A binder at this site on a DUF2218 domain-containing protein from Vogesella faces a largely helical surface where nonpolar side chains lie among polar and charged ones. It must cover the greasy parts without leaving buried polar groups short of partners. All structures and binding effects described here come from computation, not experiment.

The target sequence is: MIHYHALVATPHAGTYLFKLCKHFARKVPVEFDAQRGQVCFPYGNCVLESDAAGLRLRSSGESLAQVQQVMAVLDSHLALITRQAPLQIVWQPD

The starting nanobody is: EVQLVESGGGVVQPGGSLRLSCAASGFTLRFYAMYWYRQAAGIERELIASILASGTTLYVDSVKGRFTISRDNSENTMYLQMNSLRAEDTGLYYCARLDVDRPGGPLNDDNGALYWGQGTLVTVSS

The predicted pose of the binder on its target:
Amino acid sequence: MIHYHALVATPHAGTYLFKLCKHFARKVPVEFDAQRGQVCFPYGNCVLESDAAGLRLRSSGESLAQVQQVMAVLDSHLALITRQAPLQIVWQPD
Amino acid sequence: EVQLVESGGGVVQPGGSLRLSCAASGFTLRFYAMYWYRQAAGIERELIASILASGTTLYVDSVKGRFTISRDNSENTMYLQMNSLRAEDTGLYYCARLDVDRPGGPLNDDNGALYWGQGTLVTVSS
């Protein structure tokens, strides 16, 4: 299992967690509350956590290609919901 | 309508360079993950390079250090700079975009999760 993580510094982490999880719940299994979400893609998983530091993302997959798919989907959706005030996402391997 | 048009392919000697372009229309390129794939004869398309909406770039080992994916958001165009070309780089090169708006499902591992261009042929031969 390959893992990548990112911290997206923002005072709006809870709002973004909710928007991402609600969006993905229409398409794939998602469990979430105000502070934590887990999105189960066919090819991998993403755990989202909201705290004072920002929105924490942990993406995983069995291959590099799979974890890249998870990261690509998260990147694109976050870019779309924050298009008025773009955020920097820096993915790092665990 | 989402369209991707590749160009820049051709015949080049080993050790040479080519720059491929992927002109995008029908969407704003900077919001989407974009990919380069290649397909050698008798082999399935393989992912070789990615540029994510965040700007993160990822490469398979066989092209790392030789190929560079980039984009020009003002021209709505993605590029693949290919240096130190080898015979095994010969193939049809495709650009692709992640389908984030596809109704009815998440991404999967088939072509239904990506929009594709038509391909541009690269031949590396002496």

Numbering runs sequentially along each chain, not by an antibody scheme. Each round mutates the incumbent, the best binder so far.

Does F31->G + L107->S + N108->G + N111->G favour or disfavour binding? It is predicted to disfavour it strongly, and the start is kept. Binder F31 in CDR1 had covered target A79, L80 and R83, while L107 in CDR3 lay against target Y43 and V73. The variant cannot be placed reliably. Lost nonpolar contact is a plausible cause, though no single mutation can be blamed.

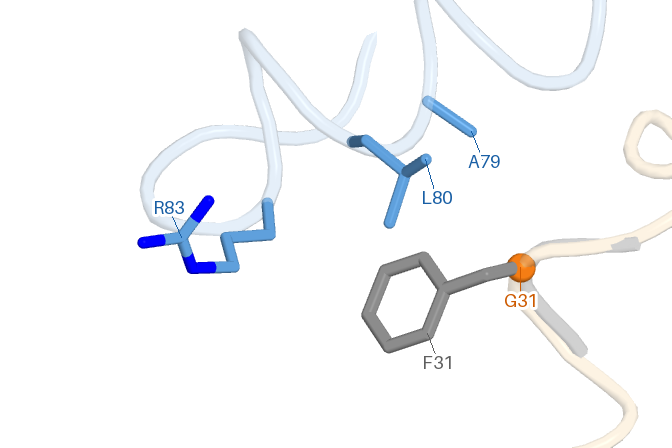
F31->G laid onto the earlier pose near target A79, L80 and R83, with the old side chain gray, the new one orange and target residues blue. Here and below, any dashes link polar atoms that lie close in one sampled model; the description keeps to bonds found in a majority of the models.

Would Y32->A help or hurt the interaction? It is predicted to hurt badly, leaving no dependable pose, and is dropped. Y32 in CDR1 only grazes target S76, so its contacts do not explain the loss. The ring may support the loop's shape.

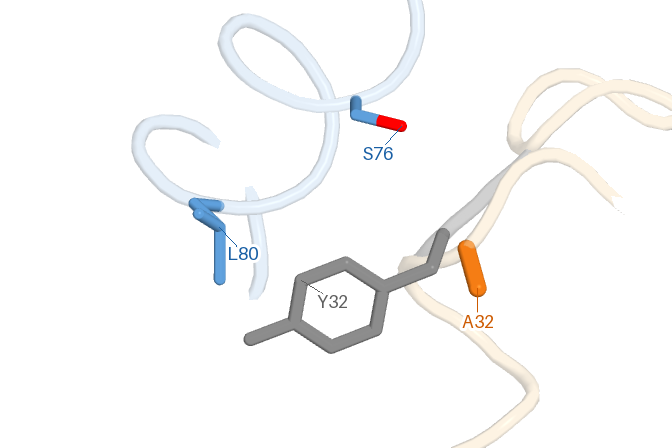
Y32->A beside target S76 and L80.

Does L58->F + V100->W affect binding? It seems to: predicted binding improves, and this becomes the incumbent. In CDR2, F58 keeps leucine's contact with target Q68 and adds M71, whose sulfur-containing side chain suits an aromatic partner. In CDR3, position 100 leaves target S76 and H77 and merely brushes V73. Binder S50 loses its hydrogen bond to target Q68, and binder L98 its packing on target V73. The contacts suggest F58 is responsible, but it is not tested alone here.

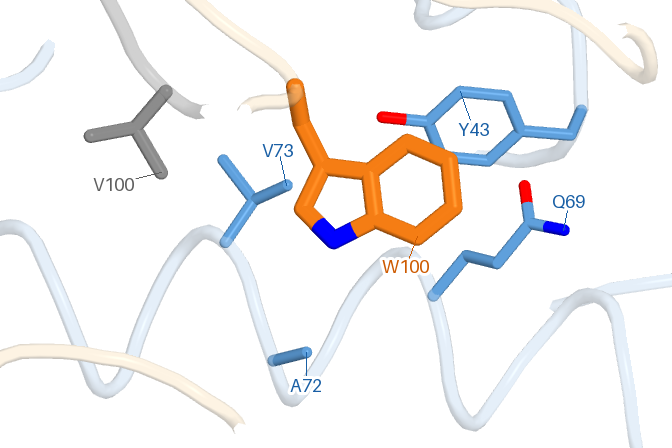
V100->W near target Y43, Q69, A72 and V73, with the old binder laid onto the new pose.

Is Y35->L + F58->G likely to hurt the interaction? Yes, the predicted loss is large, and the pair is discarded. Glycine removes the ring that lay on target Q68 and M71. Binder Y35 had hardly reached target A72 but may brace the nanobody itself. With no trustworthy pose, either explanation is tentative.

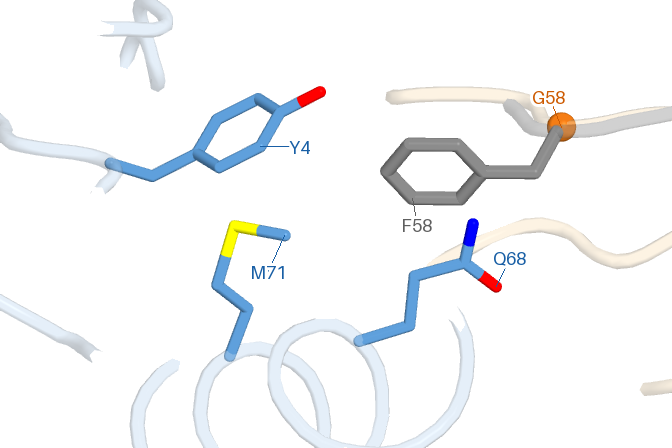
F58->G laid onto the earlier pose near target Y4, Q68 and M71.

How does L52->F affect the bound state? The modelled complex is greatly destabilised, so leucine stays. This CDR2 position still meets target M71, A72 and D75 and now reaches Q68, but binder S54 loses contact with target I89. The larger, stiffer ring may shift the loop out of a snug fit.

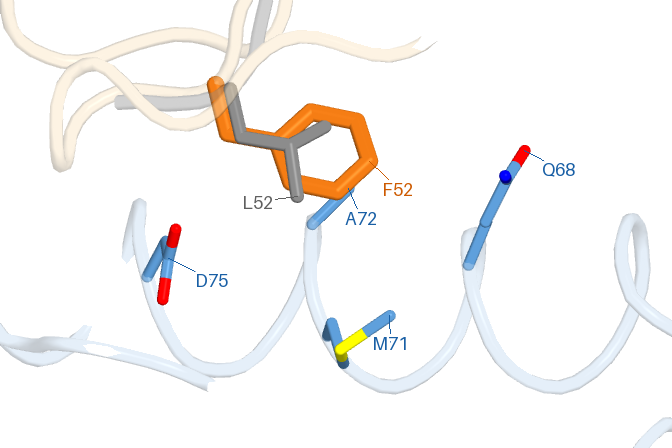
L52->F with target Q68, M71, A72 and D75.

Does P106->S favour or disfavour binding? It is predicted to favour it and is carried forward. The CDR3 proline had no steady contact, and serine only skims target Q69. Elsewhere, binder S50 regains its hydrogen bond to target Q68, F58 reaches target L64 and L107 meets target Q68, although binder D101 loses a backbone hydrogen bond to target K27. Removing proline's constraint perhaps lets the binder settle differently.

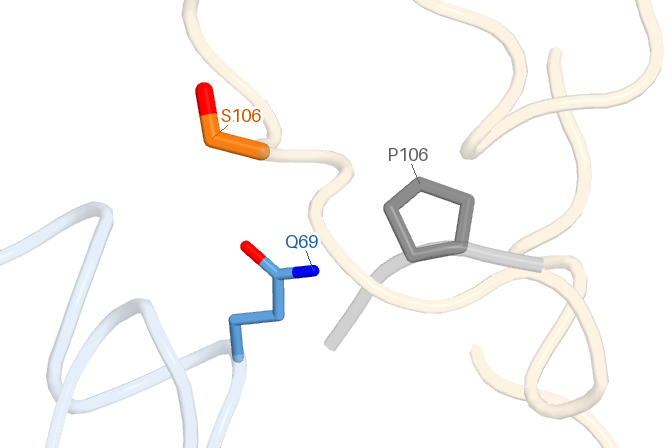
P106->S near target Q69, with the old binder laid onto the new pose.

Would A53->K + W100->F help or hurt? It is predicted to hurt severely, with no reliable placement, and the incumbent stands. There, A53 in CDR2 sits against target D75, and W100 now rests on target S76, H77 and L80. Lysine could pair with aspartate but may lack room, while phenylalanine offers less surface than tryptophan. The effects cannot be separated.

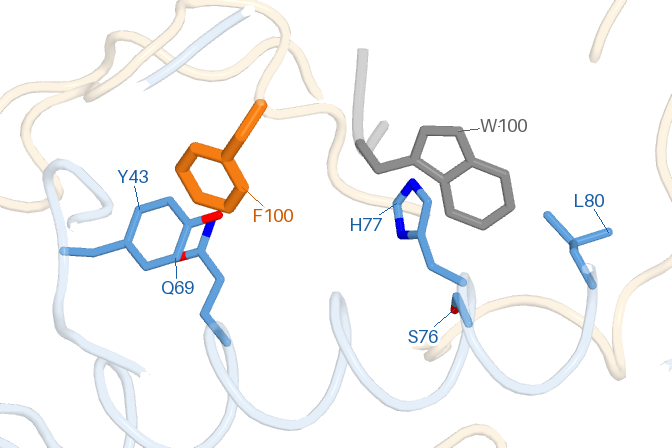
W100->F laid onto the earlier pose near target Y43, Q69, S76, H77 and L80.

Does F31->W + W100->Y change how the binder binds? Apparently so: computed binding weakens sharply, and neither is kept. W31 retains the backbone hydrogen bond to target S76 and the packing on A79, L80 and R83. Y100 trades target L80 for V73, keeps S76 and H77, and adds a hydrogen bond to S76. These modest changes do not explain so large a drop.

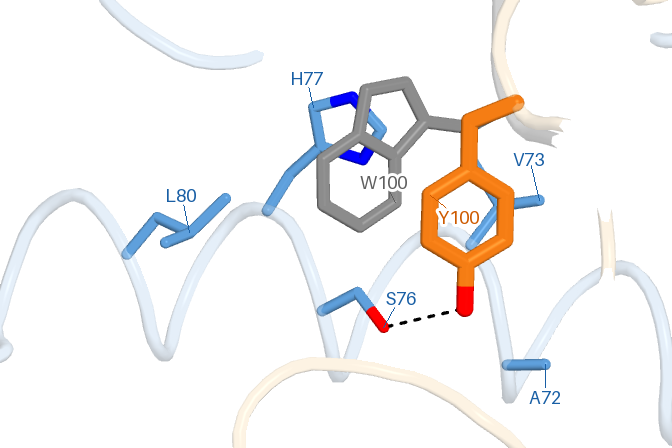
W100->Y with target A72, V73, S76, H77 and L80.

Is F31->W + Y32->N + F58->Y + S106->R likely to hurt the interaction? Yes, it is predicted to do great harm and is set aside, its pose uncertain. Asparagine removes the ring at binder position 32, as alanine did earlier. Tyrosine adds a hydroxyl where F58 now meets target Y4, L64, Q68 and M71, and positions 31 and 106 gain bulk. Any of these could contribute.

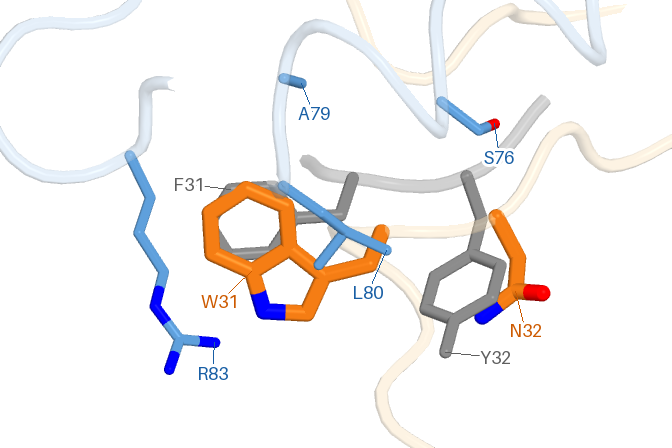
F31->W + Y32->N near target S76, A79, L80 and R83.

How would you characterise the impact of A53->K + F58->Y + L98->Q + G104->I? The bound state is predicted to be far less stable, and the incumbent remains. Large side chains replace small ones beside target D75 and P42, while binder position 98 turns polar near target A72 and V73. Crowding is plausible, but there is no credible pose in which to check it.

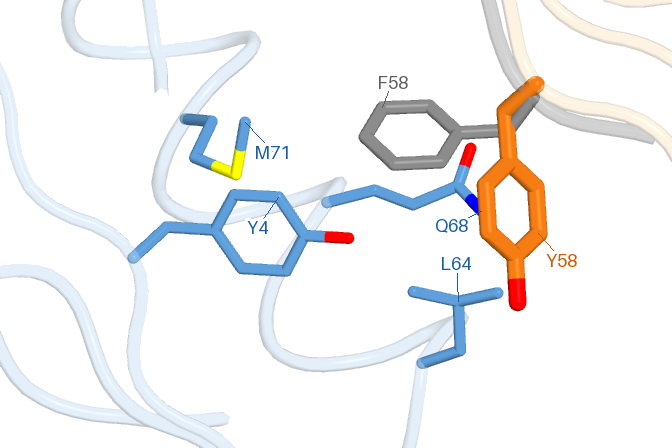
F58->Y laid onto the earlier pose near target Y4, L64, Q68 and M71.

Does W100->V + P103->F + L107->I + D110->I favour or disfavour binding? It favours binding in the prediction, and these CDR3 mutations enter the incumbent. P103 had no steady contact, whereas F103 nestles among target H23, F24, K27, V28, F41 and V73, with a backbone hydrogen bond to Y43. This largely nonpolar patch suits a ring.

V100 gives up packing on target S76 and H77, keeps L80 and gains a backbone hydrogen bond to H77. Position 107 moves from target Q68 to Q69, also forming a backbone hydrogen bond, while 110 stays off the interface. Binder A33 gains a backbone hydrogen bond to target S76 and L98 settles on target A72 and V73, though binder D101 loses a salt bridge to target K27. F103 looks important, but its share is not isolated.

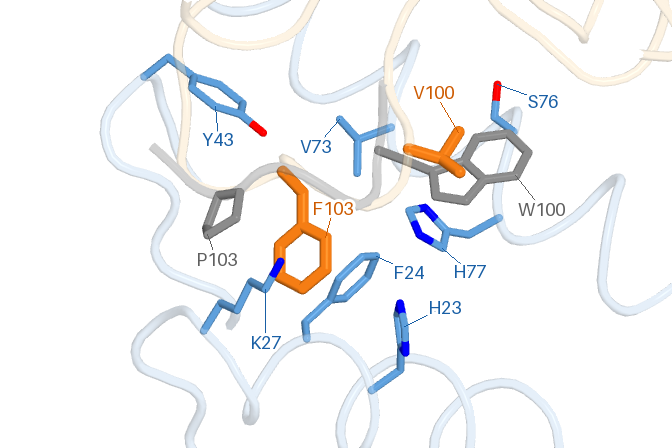
P103->F + W100->V near target H23, F24, K27, Y43, V73, S76 and H77, with the old binder laid onto the new pose.

Would F31->Y help or hurt? Neither, really: predicted binding is about the same, and phenylalanine stays. Tyrosine preserves the backbone hydrogen bond to target S76 and covers A79, L80 and R83. Its hydroxyl seems tolerated without adding anything.

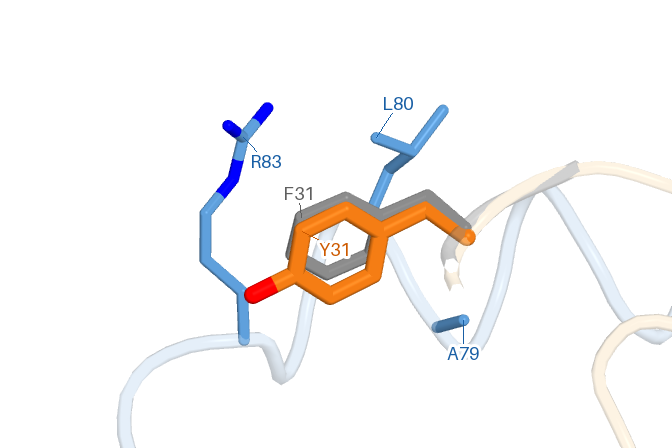
F31->Y with target A79, L80 and R83.

Does F58->S affect binding? It seems to: modelled binding is much weaker, so F58 remains. Serine hydrogen-bonds to target Q68 but forfeits the ring's packing on Y4, L64, Q68 and M71, and binder S54 loses target I89. The polar bond apparently cannot repay the lost burial.

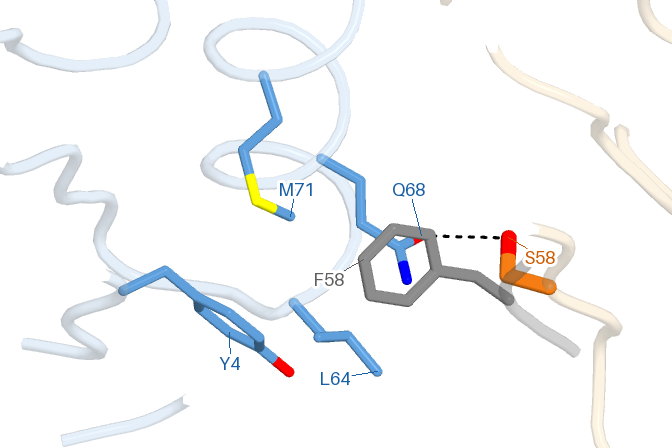
F58->S with target Y4, L64, Q68 and M71.

Is F58->Q + F103->S + G105->V + I107->L likely to hurt the interaction? Yes, a steep loss is predicted, and the set is rejected. Q58 retains only target Q68. S103 keeps the backbone bond to target Y43 but vacates the nonpolar patch. V105 and L107 lose their backbone bonds to target Q69, the former now touching target K27 and the latter P42 and Y43. Lost rings and lost bonds may both matter.

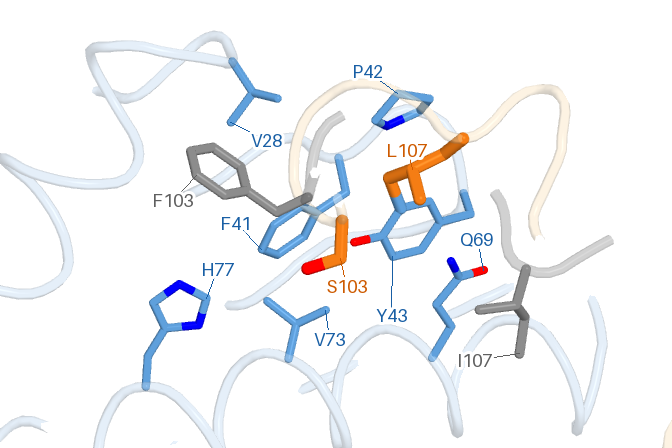
F103->S + I107->L with target V28, F41, P42, Y43, Q69, V73 and H77.

What does A33->M do to the bound state? It is predicted to destabilise it greatly, so alanine stays. This CDR1 position still touches target A72 but loses its backbone bond to S76. Binder L98 leaves target A72 and V73, and V100 loses its bond to target H77. Although binder L52 gains target W91 and V100 gains target S76, methionine probably wedges the interface out of alignment.

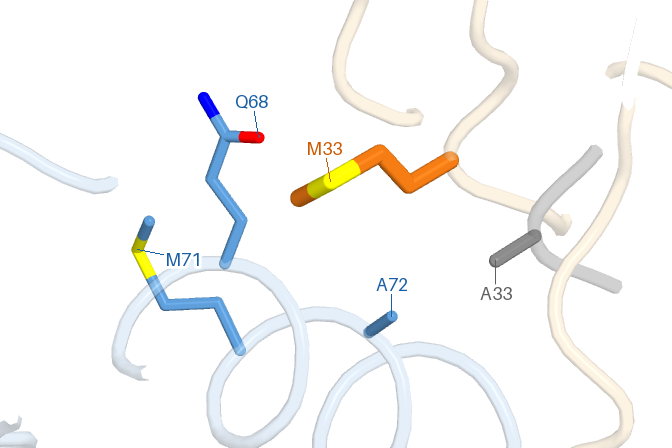
A33->M with target Q68, M71 and A72.

Does F31->H + Y32->F + A53->T + G104->M favour or disfavour binding? It strongly disfavours predicted binding and is dropped. Histidine makes the ring over target A79 and L80 more polar, and Y32, now against target L80, loses its hydroxyl. Threonine and methionine add bulk near target D75 and V28 respectively. No convincing pose emerges to distinguish these effects.

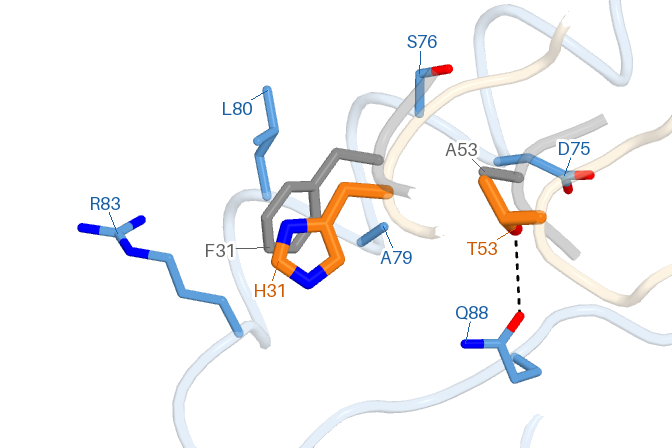
F31->H + A53->T near target D75, S76, A79, L80, R83 and Q88.

Would R30->L + Y32->F + L98->V + G105->Q help or hurt? It is expected to hurt a great deal, and the incumbent holds. Position 30 loses its light touch on target R83 and P86, F32 slips off target L80, and the shorter V98 no longer reaches target A72 and V73. Q105 keeps the backbone bond to target Q69. Thinner packing is the likely cause.

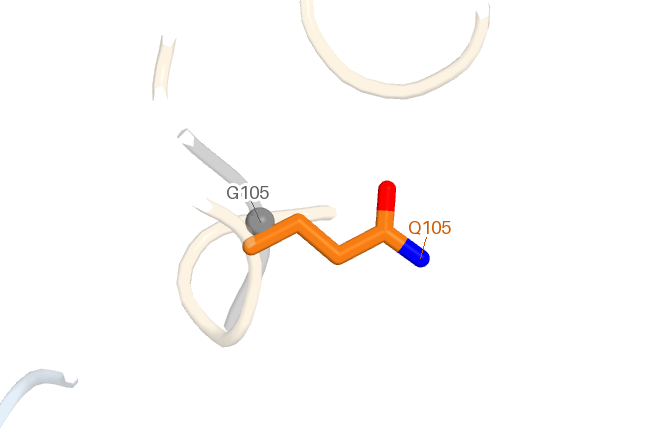
G105->Q, with no target residue close enough to be drawn.

Does F31->R affect binding? It appears to: predicted binding weakens, and F31 is retained. Arginine keeps the backbone bond to target S76 and the packing on A79, L80 and R83, even adding a hydrogen bond to the A79 backbone. However, its positive charge lies near target R83, and repulsion probably outweighs the gain.

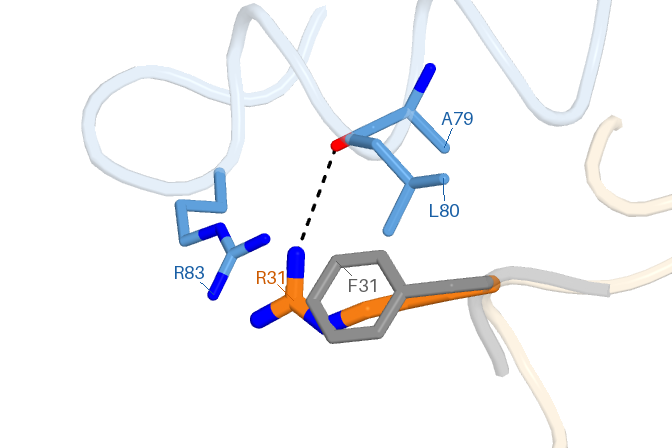
F31->R with target A79, L80 and R83.

Is F103->M likely to hurt the interaction? No, predicted binding stays about level, and the incumbent is unchanged. Methionine still covers target F24, K27, V28 and F41, but loses H23, V73 and the bond to Y43. Among other shifts, binder D101 gains a hydrogen bond to target H23 and binder A33 loses its bond to target S76. A flexible nonpolar chain seems an adequate substitute here.

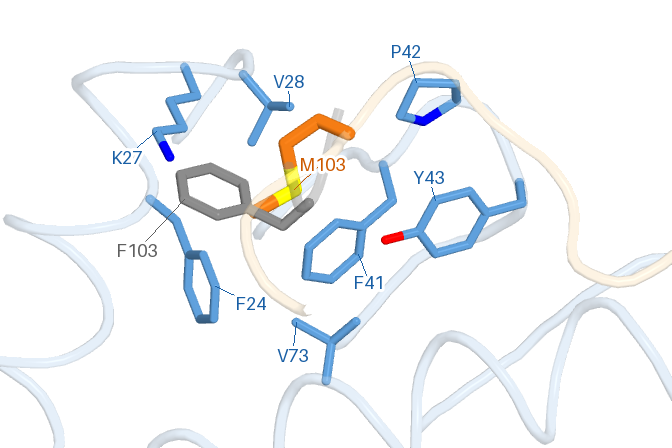
F103->M with target F24, K27, V28, F41, P42, Y43 and V73.

The best design in the series carries L58->F + P103->F + P106->S + L107->I + D110->I, with position 100 back at valine. It is predicted to bind far better than the start, through a confidently modelled interface.

Its sequence is: EVQLVESGGGVVQPGGSLRLSCAASGFTLRFYAMYWYRQAAGIERELIASILASGTTFYVDSVKGRFTISRDNSENTMYLQMNSLRAEDTGLYYCARLDVDRFGGSINDINGALYWGQGTLVTVSS

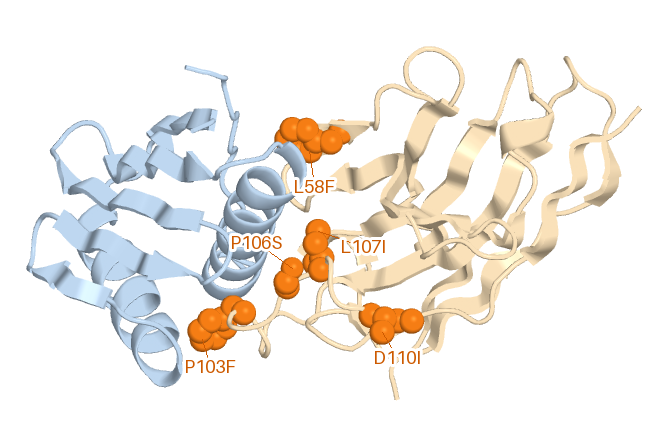
The final complex, with the target pale blue, the binder pale orange and side chains that differ from the start as orange spheres.

The predictions favour a large nonpolar side chain from each binder loop. Position 31 takes phenylalanine or tyrosine over target A79, L80 and R83. Position 58 does best with phenylalanine against target Y4, L64, Q68 and M71. Position 103 takes phenylalanine or methionine at target F24, K27, V28 and F41.

Between these, they favour a close fit, with binder Y32, a small A33, and leucines at 52 and 98 around target A72, plus serine over proline at 106. The favoured pose also supplies hydrogen bonds, from binder S50 and S54 to target Q68 and D75, and through backbone groups at target Q69, S76 and H77. They argue against positive charge beside target R83, extra bulk at binder 33 or 52, and small replacements at 32 or 58. Enlarging A53 or making 103 small and polar also looks unfavourable, though that evidence comes only from combined mutations.